The target is a Bet v I/Major latex protein domain-containing protein from Oryzeae.

Target sequence: MAPVCISDERAVAVSAERLWKVILDAPAMAKVCAGLVDAVEVEGDGGPGTINTLKLNPAAEAGSIYKTRLVARDDASHTLKSEVLEAQSKVGKKLKSHSLESKLEAAGDGACVARLRVECELEEDGGALSPEQEKAIAGGYFGMLGMIEAYLVAHPEEYA

Starting binder: GPKDYLERQVDEIIDLLEKIDVSEDEFIKAGENYFSKDELKTFKKIAKELYGSKDIKKALKSPEFRKELKEFFRKHPGGYFMFLMILLELIINQ

Predicted starting complex, target first:
């Protein structure tokens, strides 16, 4: 029953400020992550309690939804914490609970480091994730981050 | 800088490719579940290049292969995500 904690970080080739602005613009993800995200539904004003629903491309995951509730937002530290209400997992085990915390730290020269912390509980007691399974959980988030990064690099005037 | 993201994406994909141990048919079938028709054509070309090589480790390290991956990801930004997910799934299930 103990939660699994996965922490990882990734260099991002755009400033923390630009990345912060785009990730707060949830409706834009259908454009920014075109090919993965088909539609976005937002319930709330962008502060804590806001529910974001990403409807994913059927080719990527048939009928898949990624739904979160924002728990905490700190603009000064570029920190977001969300509860994952609905998500499909590729690790072969059912996740009982799932939260995501992200923090963007400036790295100079228009770059940043995105730090990710995932806390999740598995449906099965006594089970442990392999290093490969942990990498797969983080990989989904970093893959999407890579799409956002590519978009921002290709559109330098947006979210400036 | 902004140019570095493609090199990082390619490095990640090559690192994962070094870890898979599946047949060409299994590799291609995994791609069929994720890629559109046009993306799949490029993915199949990549598979043929790798599995047709006498030395896959050398092929993975070649500048020609890196250039091909960079062009694929530049042309199809969603392709990096799909390629990443395909490889992670193959690694988990092998």
């Amino acid at each position: 029953m103990a939660p699994v904690c996965i922490s990882d970080e990734r260099a991002v080739a755009v400033s923390a400020e630009r990345l912060w602005k785009v990730i707060l613009d949830a409706p834009a993800m259908a454009k920014v992550c075109a090919g993965l995200v088909d539609a976005v539904e937002v319930e709330g004003d962008g502060g804590p309690g806001t529910i974001n629903t990403l409807k994913l491309n059927p080719a990527a995951e048939a009928g898949s939804i990624y739904k979160t509730r924002l728990v905490a937002r700190d603009d000064a530290s570029h920190t977001l914490k969300s509860e994952v209400l609905e998500a499909q997992s590729k690790v072969g085990k059912k996740l009982k609970s799932h939260s995501l915390e992200s923090k963007l730290e400036a790295a100079g020269d228009g770059a940043c480091v995105a730090r990710l912390r995932v806390e999740c509980e598995l449906e099965e007691d006594g089970g442990a994730l392999s290093p490969e399974q942990e990498k797969a959980i983080a990989g989904g988030y970093f893959g999407m981050l890579g799409m956002i990064e590519a978009y921002l690099v290709a559109h330098p005037e947006e979210y400036a | 800088g902004p140019k570095d993201y493609l090199e990082r994406q390619v490095d990640e994909i090559i690192d994962l490719l070094e870890k898979i141990d599946v047949s060409e048919d299994e590799f291609i079938k995994a791609g069929e579940n994720y890629f559109s028709k046009d993306e799949l054509k490029t993915f199949k070309k990549i598979a043929k290049e790798l599995y047709g090589s006498k030395d896959i480790k050398k092929a993975l390290k070649s500048p020609e292969f890196r250039k091909e991956l960079k062009e694929f990801f530049r042309k199809h930004p969603g392709g990096y995500f799909m390629f990443l997910m395909i490889l992670l799934e193959l690694i988990i299930n092998q």

All structures and binding outcomes here are computed predictions, not measurements.

The first candidate is R8Y, in the binder's first helix. R8 forms a salt bridge with target E149, rests against A11 and hydrogen-bonds to its backbone, though it also lies near the like charge of target R10. With R8Y, the binder is predicted to grip the target less well. The variant cannot be placed reliably, but losing the charge that pairs with E149 is a likely cause.

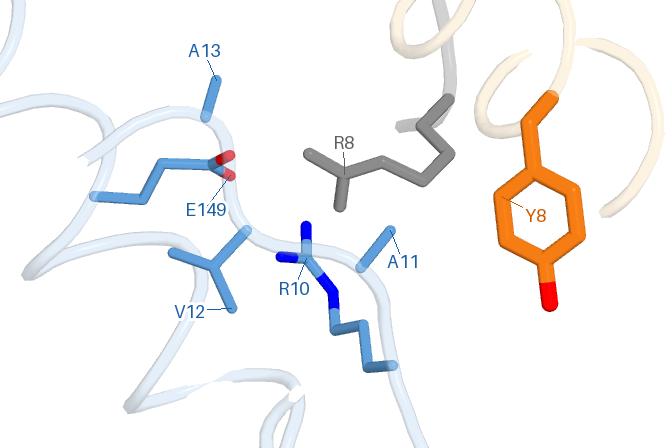
R8Y near target R10, A11 and E149, with the old side chain in gray, the new one in orange and target residues in blue. Dashes in these pictures mark polar contacts in a single prediction; only those that persist from model to model count as bonds in the text.

E71D shortens an acidic side chain in helix 5 that has no lasting contact with the target. This variant gains predicted affinity and becomes the parent. D71 stays off the interface too, while binder I92 now packs against target E132. Any effect is presumably indirect, and the contacts at position 71 do not explain it.

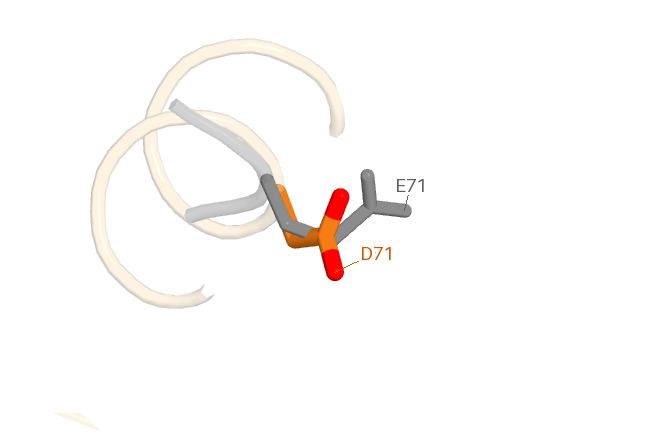
E71D, with no target residue near enough to be drawn.

R8L replaces the arginine that, in the new parent, still reaches target E149 and the backbone of A11. The substitution is expected to hinder binding, and no dependable pose emerges. Leucine and tyrosine both remove the repulsion from target R10, yet both fare worse, which suggests that arginine's polar contacts outweigh that cost.

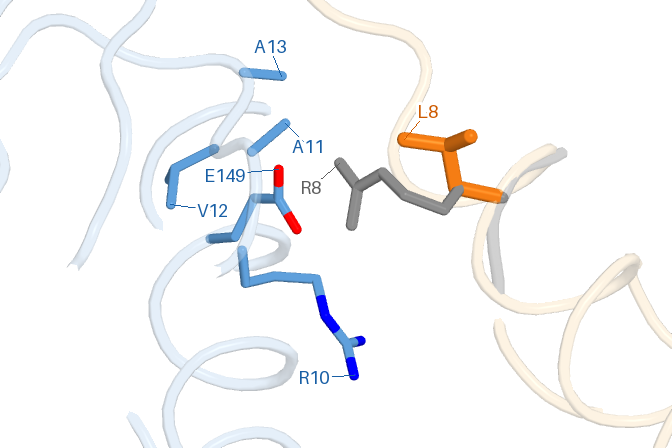
R8L overlaid on the parent's pose, near target R10, A11 and E149.

The next candidate pairs M82T and L88D in helix 6, where M82 lies against target L36 and L88 against A136. It is predicted to bind much more weakly than the parent, and its placement is uncertain. Threonine shortens one hydrophobic contact and aspartate brings a charge to the other, so either could be responsible.

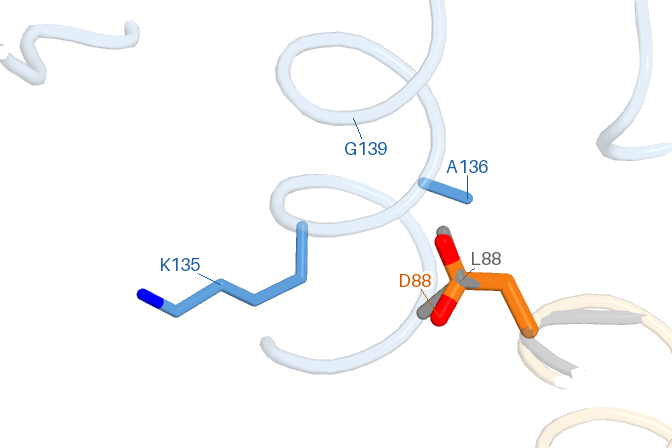
L88D overlaid on the parent's pose, beside target K135, A136 and G139.

N33F changes a helix 2 residue that packs against target A60 and shares a backbone-to-backbone hydrogen bond with it. There is reason to expect that this makes binding much weaker. The model finds no convincing arrangement for the complex. Where two backbones come this close, there may be no room for a phenyl ring.

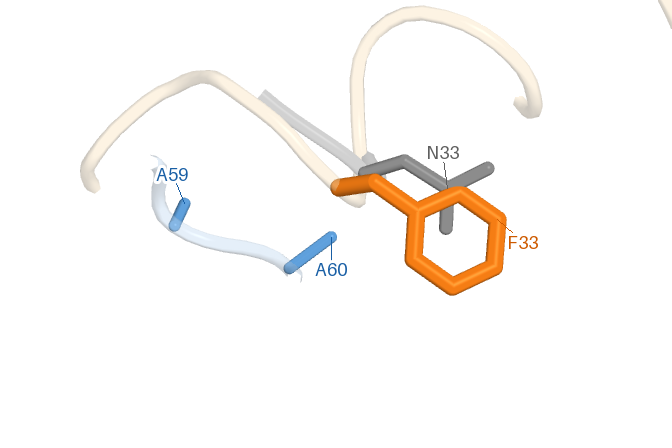
N33F overlaid on the parent's pose, beside target A59 and A60.

L84R alters a helix 6 leucine that only grazes target G139 and G143. With it, the binder's predicted grip is far worse, and the pose is unresolved. Glycines leave a flat stretch of helix that suits a nonpolar neighbour, so a long, charged side chain is probably hard to accommodate, especially with target R10 and K135 in the vicinity.

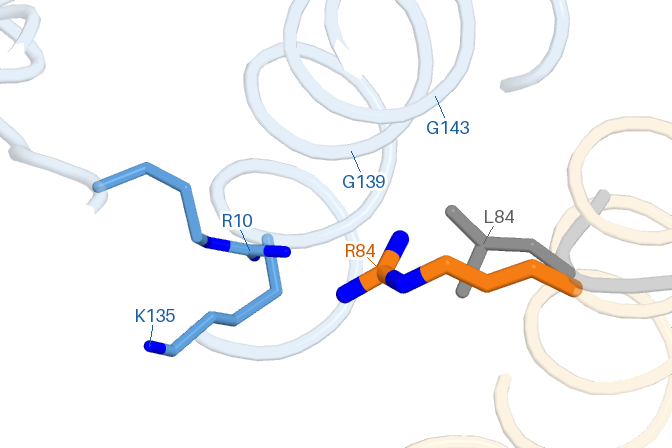
L84R overlaid on the parent's pose, with target R10, K135, G139 and G143.

N33L and I92Y come together, one at the backbone contact with target A60 and the other where I92 rests on target E132 and Q133. The variant loses a great deal of predicted affinity and has no reliable pose. Crowding at position 33 would fit the phenylalanine result, but the larger ring at 92 could contribute as well.

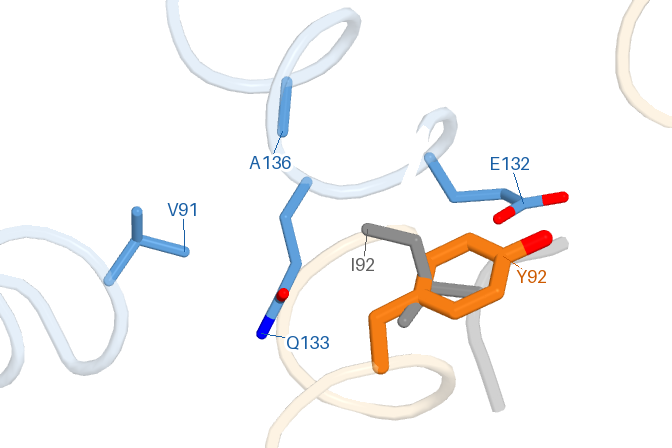
I92Y among target V91, E132, Q133 and A136.

Another candidate combines E12Y and Y34F. In this parent, E12 has no persistent target contact, and Y34 brushes target A59, A60 and K90. The pair is predicted to hinder binding severely, leaving the placement in doubt. Such light contacts explain little, although E12 does form a salt bridge with target R10 in the starting design, something tyrosine cannot do.

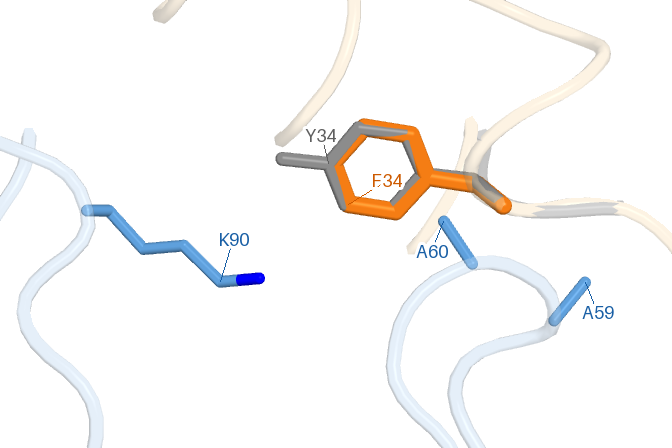
Y34F overlaid on the parent's pose, near target A59, A60 and K90.

Y5W and E12F both fall in helix 1. Y5 lies across target E149, A150 and V153, while E12 again lacks a steady partner. This binder is modelled as binding far more weakly than the parent, with no trustworthy pose. Tryptophan may be too large for the tyrosine's site, but the candidate also puts an aromatic ring at position 12, so the two effects cannot be separated.

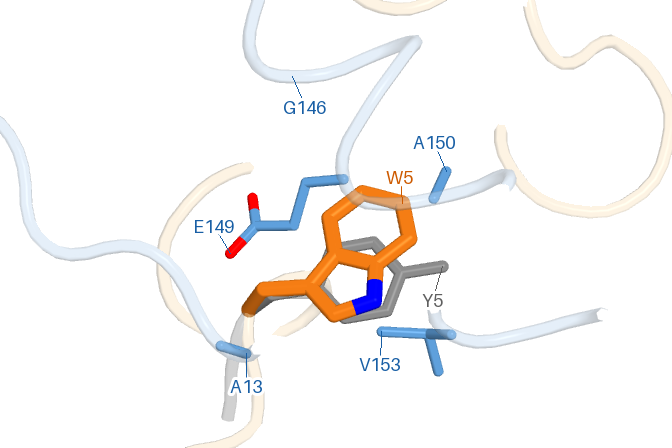
Y5W overlaid on the parent's pose, with target G146, E149, A150 and V153.

N33G removes the side chain beside target A60, and the accompanying I91L reshapes a helix 6 residue that packs against target E132. There is reason to expect much stronger binding, and both substitutions pass into the new parent. G33 only skims target A59 and A60, without the earlier hydrogen bond, and L91 touches E132 lightly, but binder P77 now packs on target A150. Less bulk at 33 may let helix 6 settle more favourably, though neither substitution can be credited alone.

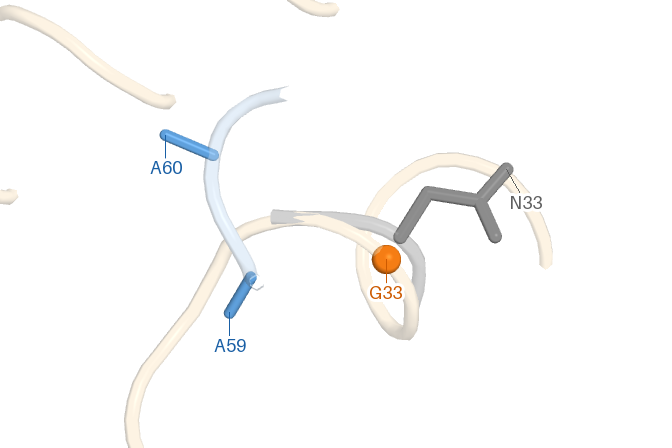
N33G beside target A59 and A60.

R8L is now combined with E12I. In this parent, R8 engages target A11 and E149, and E12 forms a salt bridge with target R10. With both changes, the binder is predicted to hold the target far less well, and it cannot be positioned with confidence. Two complementary charge pairs are removed at once, which plausibly leaves helix 1 poorly anchored.

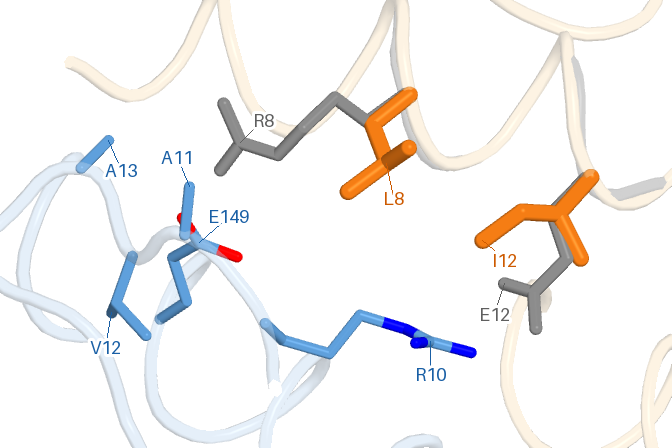
R8L and E12I overlaid on the parent's pose, near target R10, A11 and E149.

K41E reverses a charge in helix 3, where there is no stable target contact, and M82K replaces a methionine now resting on target A60. The variant loses predicted affinity. E41 remains off the interface, K82 hydrogen-bonds to the backbone of target G35, and binder P77 loses its packing on A150. The new bond may not repay the lost nonpolar contacts, though an indirect effect of K41E is possible.

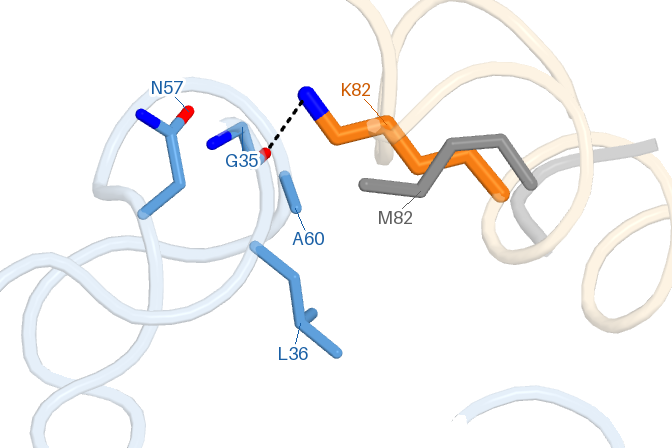
M82K among target G35, L36, N57 and A60.

Y34I and P77M change a tyrosine that lightly touches target A59, A60 and E61, and the proline that sits on target A150. Together they are expected to hinder binding greatly, and no clear pose results. Methionine may disturb the compact fit at 77, or isoleucine may be a poor stand-in for the ring at 34.

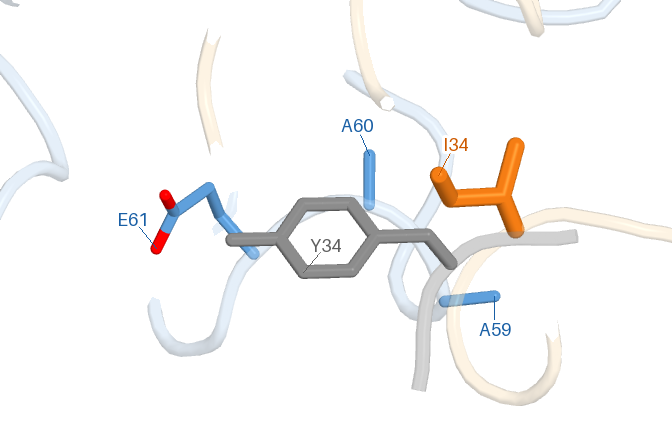
Y34I overlaid on the parent's pose, near target A59, A60 and E61.

G33K puts a long side chain where glycine just meets target A59 and A60. This binder is predicted to bind far more weakly than the parent. K33 only grazes A59, and although binder L91 now packs on target E132, the contacts of P77 with target A150 and M85 with target G139 disappear. This single substitution supports the idea that bulk at 33 shifts helix 6 out of its preferred seat.

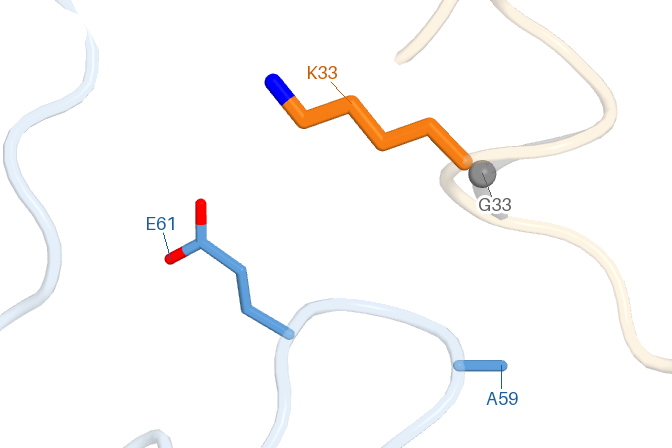
G33K near target A59 and E61.

G78E adds a side chain in helix 6, where glycine makes only glancing contact with target M147. There is reason to expect that it strengthens binding, and it is carried forward. E78 packs against target G35 and M147, and binder R8 gains packing on target R10. The glutamate forms no salt bridge with the target, so the benefit probably comes from filling space, and perhaps from steadying the helix.

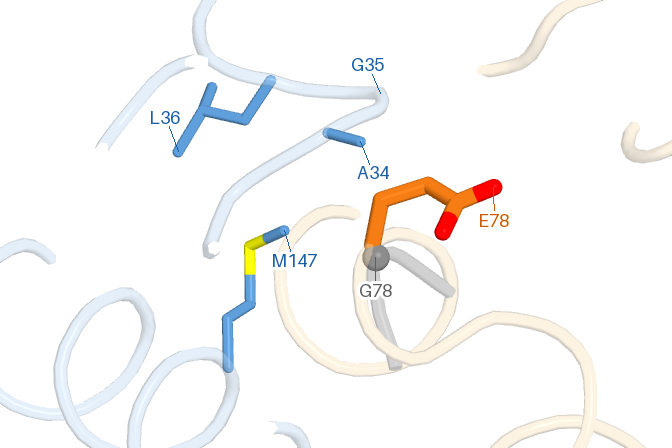
G78E with target A34, G35, L36 and M147.

The best design overall carries N33G, E71D, G78E and I91L. It has a confidently modelled interface and is predicted to bind far better than the starting binder.

Final binder: GPKDYLERQVDEIIDLLEKIDVSEDEFIKAGEGYFSKDELKTFKKIAKELYGSKDIKKALKSPEFRKELKDFFRKHPEGYFMFLMILLELLINQ

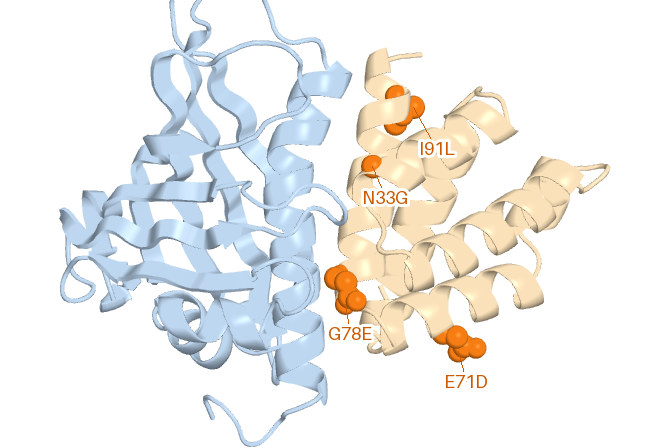
The final complex, with the target in pale blue, the binder in pale orange and side chains that differ from the start as orange spheres.

For this target, the predictions favor a largely hydrophobic helix laid against the glycine- and alanine-rich helix running from target E132 to V153. Binder F81 is central, touching target L36, G140, G143, M144 and M147. Around it, Y80 covers target G143 and hydrogen-bonds to R10, L84 and M85 cover G139 and G140, L88 meets K135 and A136, and I92 meets E132 and Q133. Y80, F81 and M85 are never varied, so their importance is inferred from contacts alone. Near the start of helix 6, compact P77 fits against target A150, and position 78 favors glutamate over glycine for reaching G35 and M147.

In helix 1, the predictions favor complementary charges, with R8 facing target E149 and E12 facing target R10, alongside Y5 on target E149, A150 and V153. In helix 2 they favor a minimal residue at 33, with Y34 retained against target K90. They argue against bulk at 33, an uncharged replacement for R8 and arginine at 84. Charges at 82 and 88 and hydrophobic residues at 12 also look unpromising, although that evidence comes only from paired substitutions.